Biochemist: A lone tryptophan sits among phenylalanines and acidic residues at this site on an Odoribacteraceae RNA polymerase sigma-70 factor, possibly just one domain of it.

The target is: MVGSEKILSLYKRDEKVAMQLLFDVYYDPLLLYCNRMVHDAEGAEDIVQECFVHLWFSRRLQSFEGDLDRFMFQAVRFRTINYIRDKHRRDKMHDDSSVDDCILPGILREEEAGQEIELLYRMINRLPDECRKIFLMAALDDMKYQEIADALQISVNTVKTQMKIALRFLREHLNKDSFSSILLFFVEDVF

The starting minibinder is: VEEQLRELAERARRGELTPEEAAEAIADLVVENPEGGIDLYMLAFRIYSRMVRDTVPSPGRQAYLIREFGRLLFLKTPDAQLERERQ

Computed backbone of the complex, before any changes:
């Protein structure tokens, strides 16, 4: 895969550029994944931001061999589970309910949803780099096409063309339910 | 340093700085204080993110601004500081 393999190869040659690319590729998908589990945008931001800051200052990816997508999502997932447990402990100080009994089944169901989201973002990460960037800005950042065009200093027609390429690729490589979710929840009416 | 970060965020809340101008100023302050380490990066993220959520109505634009602040922080971090924190 182009995105993750490129990041890992860059990590050995120019770590700062590799980390910028890592952030560009994974921040928004990880944020969406985390927020779907915690239902707390501020908490999700804290979890994902902490993950990236620690990765920035570690050497863990310098000699990493393996599935980068899986590694990134597992790192955030672990922190997300801890956040859910800590949040329930705070809430239970007002309520006397057992935290561990209530949390574990919910965490397991959210883990299964998280695996589906991981697979979705694996396919998104197979988009060409420019195409993926524009798609994520529209779908996850909820940017209007003119805002994307302004930010990237390109024409609105170029944004529309790249979105069509992205949606065609995703339609061809995802099942109908996953693609319908992208259209309904992540992207304004492209058509 | 924390008080200076919070003052920059307050200036943005008052409209004296745009969110983009606040991002630059906050990032500069962080990298100018390398002794703050990782904790200062996290504090800056939290202060900036809260200001953006308080002042920018569009959730998508909020997400965009916060992501671009992170990119800016990584871009501005000197190589010497990066190596220092990894000791």
């Amino acid at each position: 895969m182009v995105g993750s393999e490129k990041i890992l190869s860059l990590y050995k040659r120019d770590e700062k550029v590799a980390m910028q690319l890592l952030f560009d590729v994974y921040y928004d998908p990880l944020l969406l994944y985390c927020n779907r589990m915690v239902h707390d945008a501020e908490g999700a931001e804290d979890i994902v931001q902490e993950c990236f800051v620690h990765l920035w200052f570690s050497r863990r990816l310098q000699s990493f061999e393996g599935d980068l997508d899986r590694f990134m999502f597992q790192a955030v997932r672990f922190r997300t589970i801890n956040y859910i447990r800590d949040k329930h402990r705070r809430d239970k100080m007002h309520d006397d309910s057992s935290v561990d009994d209530c949390i574990l089944p919910g965490i397991l169901r959210e883990e299964e949803a998280g695996q589906e989201i991981e697979l979705l973002y694996r396919m998104i990460n197979r988009l060409p780099d420019e195409c993926r960037k524009i798609f994520l800005m529209a779908a996850l950042d909820d940017m209007k096409y003119q805002e994307i065009a302004d930010a990237l200093q390109i024409s609105v027609n170029t944004v529309k063309t790249q979105m069509k390429i992205a949606l065609r690729f995703l339609r061809e490589h995802l099942n109908k339910d996953s693609f319908s979710s992208i259209l309904l929840f992540f992207v304004e009416d492209v058509f | 340093v924390e008080e200076q970060l919070r003052e920059l965020a307050e200036r943005a809340r008052r409209g004296e700085l745009t969110p983009e101008e606040a991002a630059e100023a906050i990032a500069d302050l962080v990298v100018e204080n390398p002794e703050g380490g990782i904790d200062l990066y996290m504090l800056a993220f939290r202060i900036y993110s809260r200001m953006v959520r308080d002042t920018v109505p569009s959730p998508g634009r909020q997400a965009y601004l916060i992501r671009e602040f992170g990119r800016l922080l990584f871009l501005k971090t000197p190589d010497a500081q990066l190596e220092r924190e990894r000791q």

Structural biologist: That is target Trp56, and the binder meets the site with helices 3 and 4. All structures and outcomes here are computed predictions, not measurements.

Biochemist: What does I38L+F45V do in helix 3?

Structural biologist: It scores below the start. Binder Leu38 keeps target Val53 and Phe57 but loses His54, while the smaller binder Val45 no longer reaches target Val53. Thinner packing may be responsible, at either position.

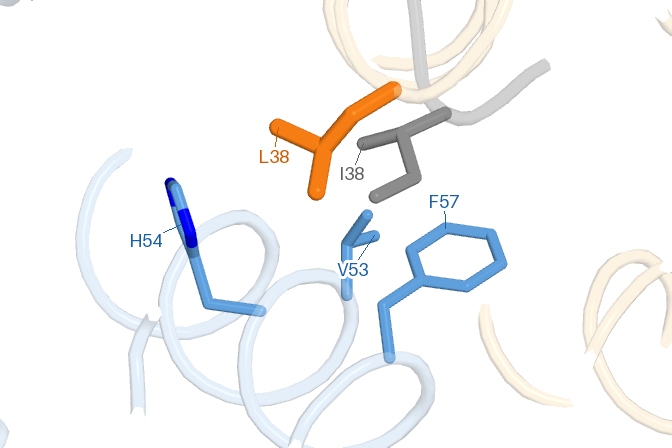
I38L near target Val53, His54 and Phe57, with the old side chain gray, the new one orange and target residues blue. Here and below, any dashes link polar atoms that lie close in one sampled model; only those that persist from model to model count as bonds in the text.

Biochemist: And L82M+R86V, in helix 4?

Structural biologist: This mutant also scores below the start. Both binder positions leave target Phe57 and touch Arg59. Valine cannot reproduce binder Arg86's salt bridge to target Glu15 or its hydrogen bond to the Trp56 backbone, which may contribute.

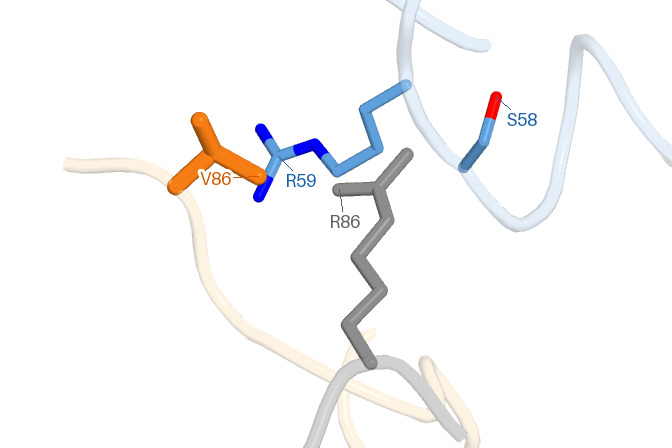
R86V near target Ser58 and Arg59, with the old binder laid onto the new pose.

Biochemist: What about I38W?

Structural biologist: It scores far below the start, and no reliable binding arrangement emerges. Binder Ile38 nestles against target Val53, His54 and Phe57, where an indole is probably too bulky.

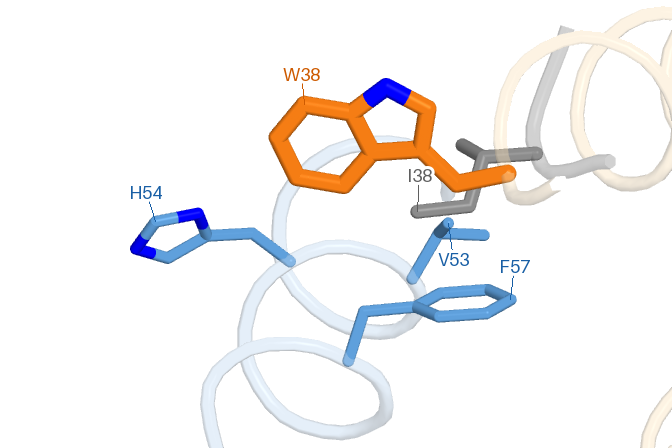
I38W near target Val53, His54 and Phe57.

Biochemist: How does R71H+R86F fare?

Structural biologist: Far below the start. Binder His71 still touches target Phe23 and Asp24 and hydrogen-bonds to the Gln20 backbone, but the Asp24 salt bridge disappears. Binder Phe86 retains target Phe57 without bridging to Glu15. Removing positive charge beside these acids plausibly hurts.

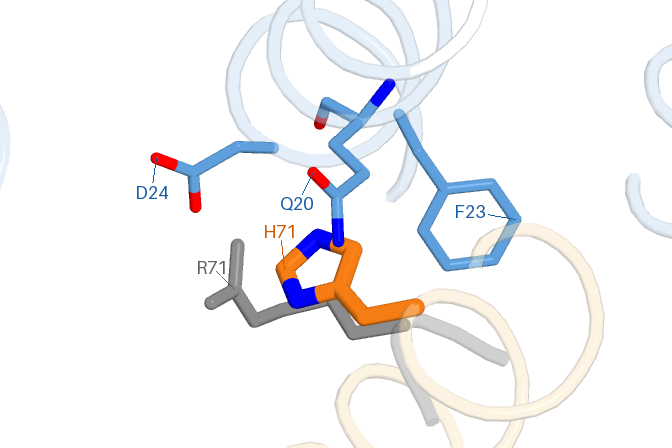
R71H near target Gln20, Phe23 and Asp24.

Biochemist: And F45L+R86S?

Structural biologist: That pair scores below the start. Binder Leu45 loses target Val53, and binder Ser86 trades the arginine's contacts with target Glu15, Trp56 and Phe57 for a hydrogen bond to Arg59. Either loss could matter.

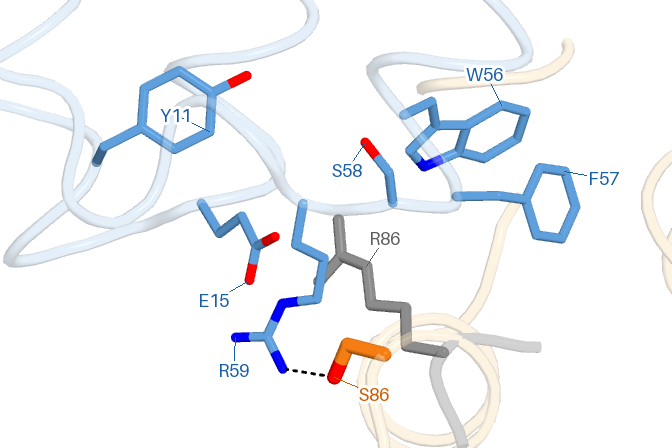
R86S near target Tyr11, Glu15, Trp56, Phe57, Ser58 and Arg59.

Biochemist: Does T18S change anything?

Structural biologist: It scores level with the start. This binder loop position makes no lasting contact with the target as either residue.

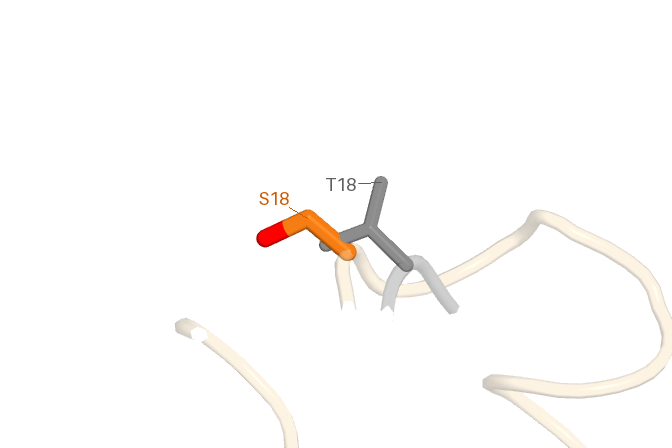
T18S, with no target residue close enough to draw.

Biochemist: What happens with D79E?

Structural biologist: The mutant scores below the start. In helix 4, binder Asp79 pairs with target Lys16. The longer glutamate loses that salt bridge and lies near target Glu15, so placement seems to matter as well as charge.

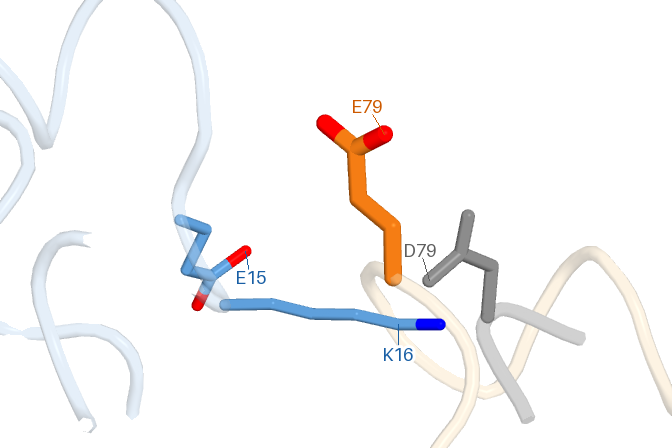
D79E near target Glu15 and Lys16.

Biochemist: And Y64M?

Structural biologist: It scores about even with the start. This helix 4 position exchanges target Met137 for Met143, apparently one greasy contact for a comparable one.

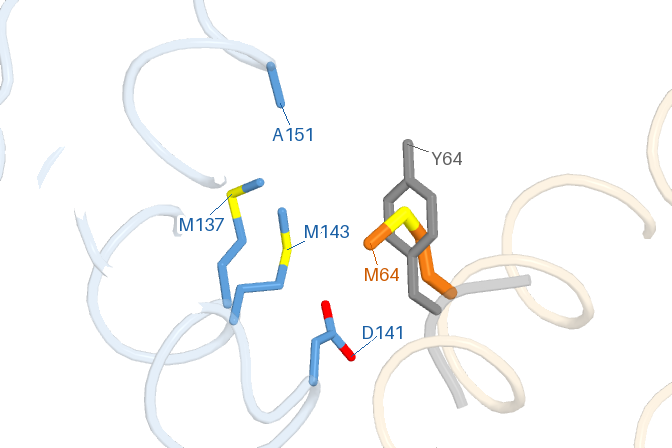
Y64M near target Met137, Asp141, Met143 and Ala151.

Biochemist: How about R53Y, in helix 3?

Structural biologist: That scores far below the start. Binder Arg53's salt bridge to target Glu45 becomes a neutral hydrogen bond. Lost charge or an awkwardly large ring might contribute, but the contacts hardly explain such a drop.

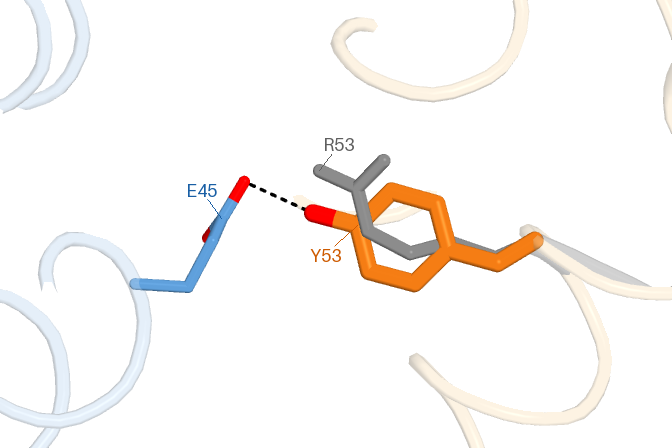
R53Y near target Glu45, with the old binder laid onto the new pose.

Biochemist: And R50K, a turn earlier?

Structural biologist: It scores on a par with the start. Binder Lys50 lacks the arginine's salt bridge to target Glu42, so that pairing looks dispensable, at least while the charge remains.

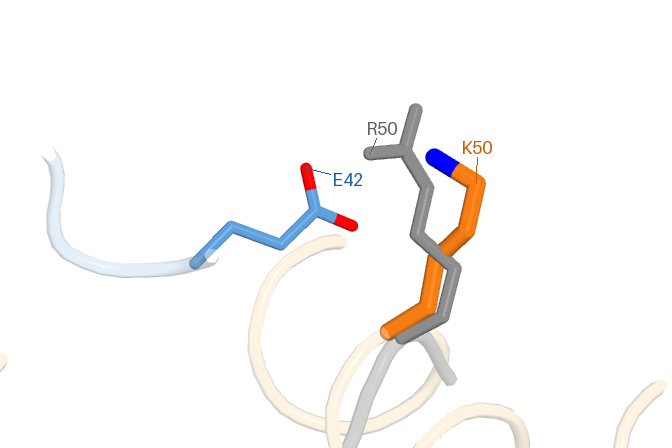
R50K near target Glu42.

Biochemist: What does R46Y do, another turn back?

Structural biologist: It scores far below the start. Binder Arg46 forms a salt bridge with target Asp46, whereas tyrosine finds no stable partner. This acid appears to favor a positive neighbor.

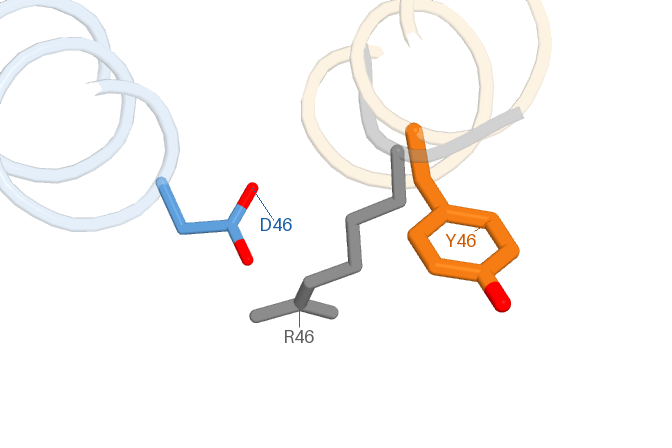
R46Y near target Asp46.

Biochemist: And R67V+D79Q, in helix 4?

Structural biologist: Together they score below the start. Binder Val67 still rests on target Phe23 and Tyr27 but cannot bridge to Asp28 and Asp141, and binder Gln79 lets go of target Lys16. The missing charge pairs are a likely cause.

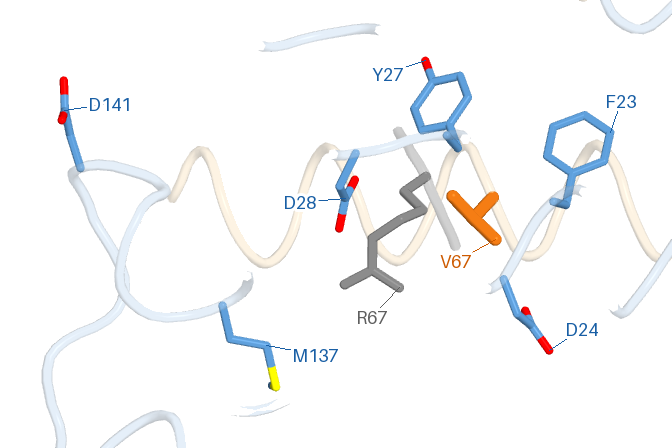
R67V near target Phe23, Asp24, Tyr27, Asp28, Met137 and Asp141.

Biochemist: What about R53H+A63M?

Structural biologist: It scores above the start and becomes the best design so far. Binder His53 replaces the salt bridge to target Glu45 with a hydrogen bond and packing, perhaps fitting better than tyrosine. In helix 4, binder Met63 touches target Asp28, where alanine touched Asp141. Binder Arg50 also gains a salt bridge to target Asp46. Neither mutation can be credited alone.

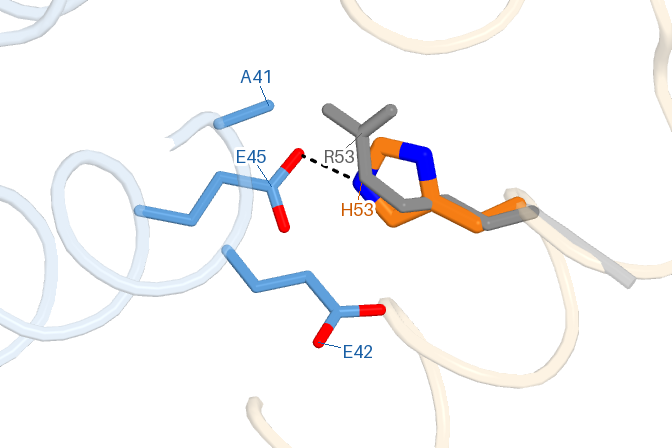
R53H near target Ala41, Glu42 and Glu45.

Biochemist: What does adding D39A+R61E do?

Structural biologist: It scores far below the best design so far, with no trustworthy placement on the target. Neither original residue, in binder helices 3 and 4, has a persistent target contact, so contacts don't explain it. Introducing negative charge near an acidic surface is one possibility.

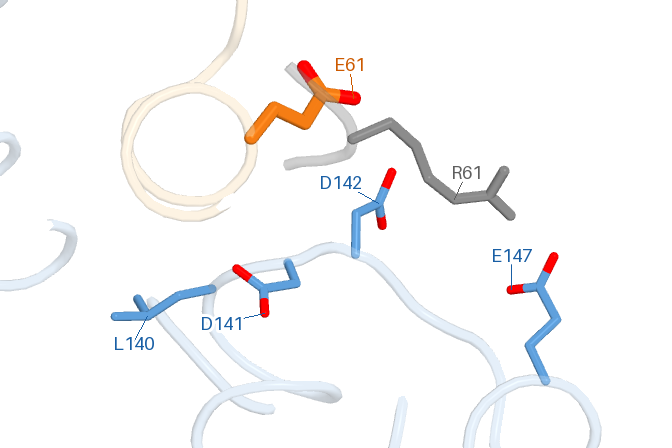
R61E near target Leu140, Asp141, Asp142 and Glu147, with the mutant laid onto the earlier design's pose.

Biochemist: And F45W?

Structural biologist: This scores above the best design so far and takes its place, keeping R53H+A63M. Binder Trp45 retains target Phe23, Gln49 and Val53 and adds Tyr27, Phe52 and Trp56. The broader ring seems to cover this aromatic patch better, consistent with the reduced reach of valine and leucine.

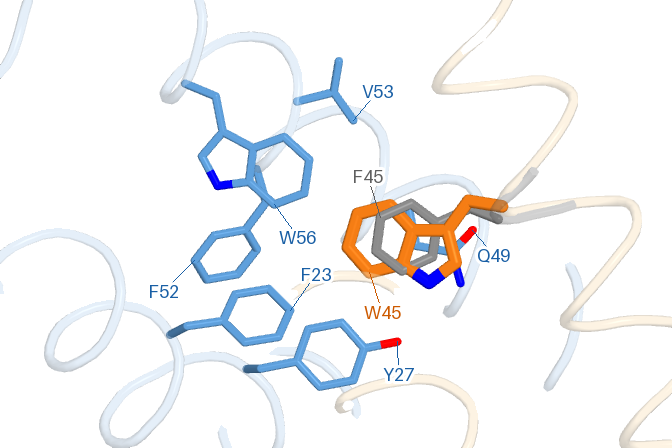
F45W near target Phe23, Tyr27, Gln49, Phe52, Val53 and Trp56.

Biochemist: What about P78I on that background?

Structural biologist: It scores above the best design so far and is carried forward. Binder Pro78 has no consistent target contact, while isoleucine lies against target Lys16, Met19 and Trp56. Removing proline may also steady helix 4. The binder shifts too, and its Trp45 leaves target Phe23, so the gain may not be purely local.

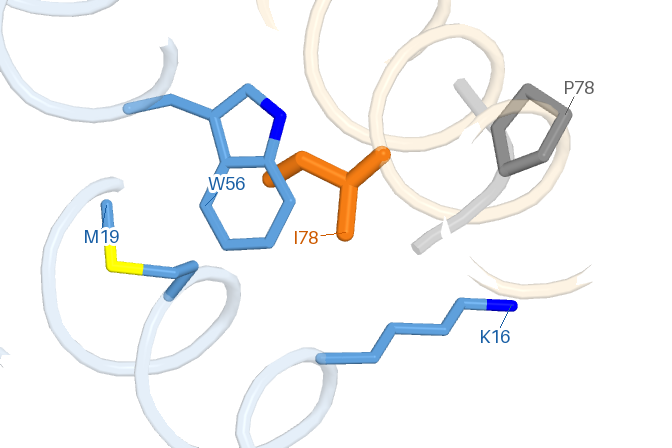
P78I near target Lys16, Met19 and Trp56, with the old binder laid onto the new pose.

Biochemist: And G60Y+L82E, in helix 4?

Structural biologist: They score far below the best design so far. Binder Gly60's backbone hydrogen bond to target Asp141 gives way to tyrosine packing against Asp142. Binder Glu82 abandons the leucine's contact with target Trp56 and approaches Glu15. Crowding and charge repulsion are both plausible.

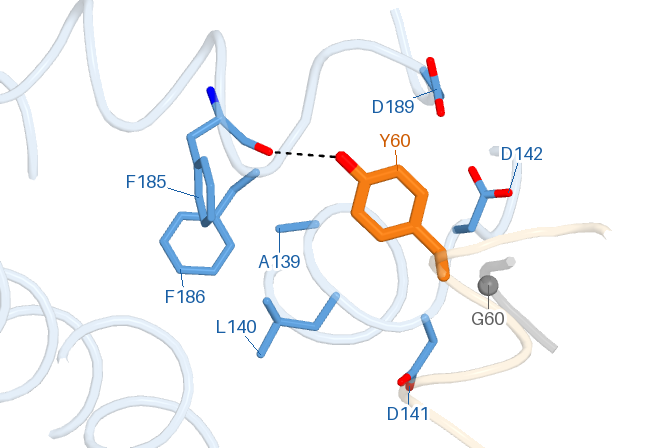
G60Y near target Ala139, Leu140, Asp141, Asp142, Phe185, Phe186 and Asp189.

Biochemist: Which design is best overall?

Structural biologist: The one with F45W+R53H+A63M+P78I, which scores far above the start and has a confidently predicted interface.

Its sequence is: VEEQLRELAERARRGELTPEEAAEAIADLVVENPEGGIDLYMLAWRIYSRMVHDTVPSPGRQMYLIREFGRLLFLKTIDAQLERERQ

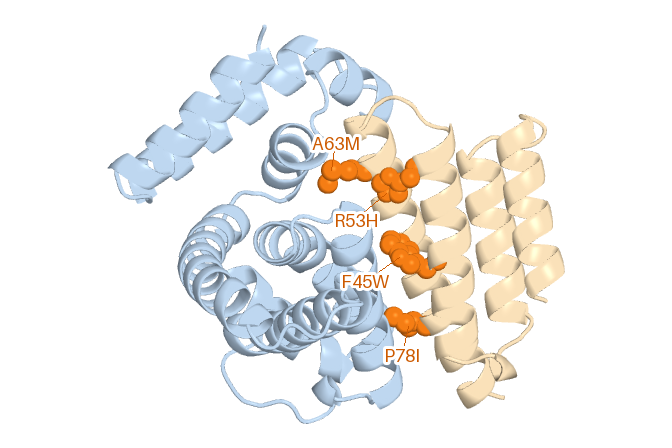
The final complex, with the target pale blue, the binder pale orange and side chains that differ from the start as orange spheres.

Biochemist: So what does this target want from a binder?

Structural biologist: The predictions favor hydrophobic cover around target Met19 and Trp56, supplied by binder Phe74 and Ile78, with Leu82 also on Trp56. Binder position 38 suits isoleucine, and 45 suits tryptophan, although in the final pose that ring lies against target Glu45 and Gln49 and hydrogen-bonds to Asp46.

They also favor matched charges: binder Arg46 with target Asp46, and binder Asp79 with target Lys16. Binder Arg67 beside target Asp28 and Asp141, binder Arg71 beside target Asp24, and binder Gly60 look worth keeping, though they change only in paired mutants. The same caveat applies to the favorable binder His53 and Met63.

Binder positions 18, 50 and 64 tolerate the replacements tried. The predictions disfavor tryptophan at binder position 38, tyrosine at 46 or 53, and acidic side chains that end up near target Glu15.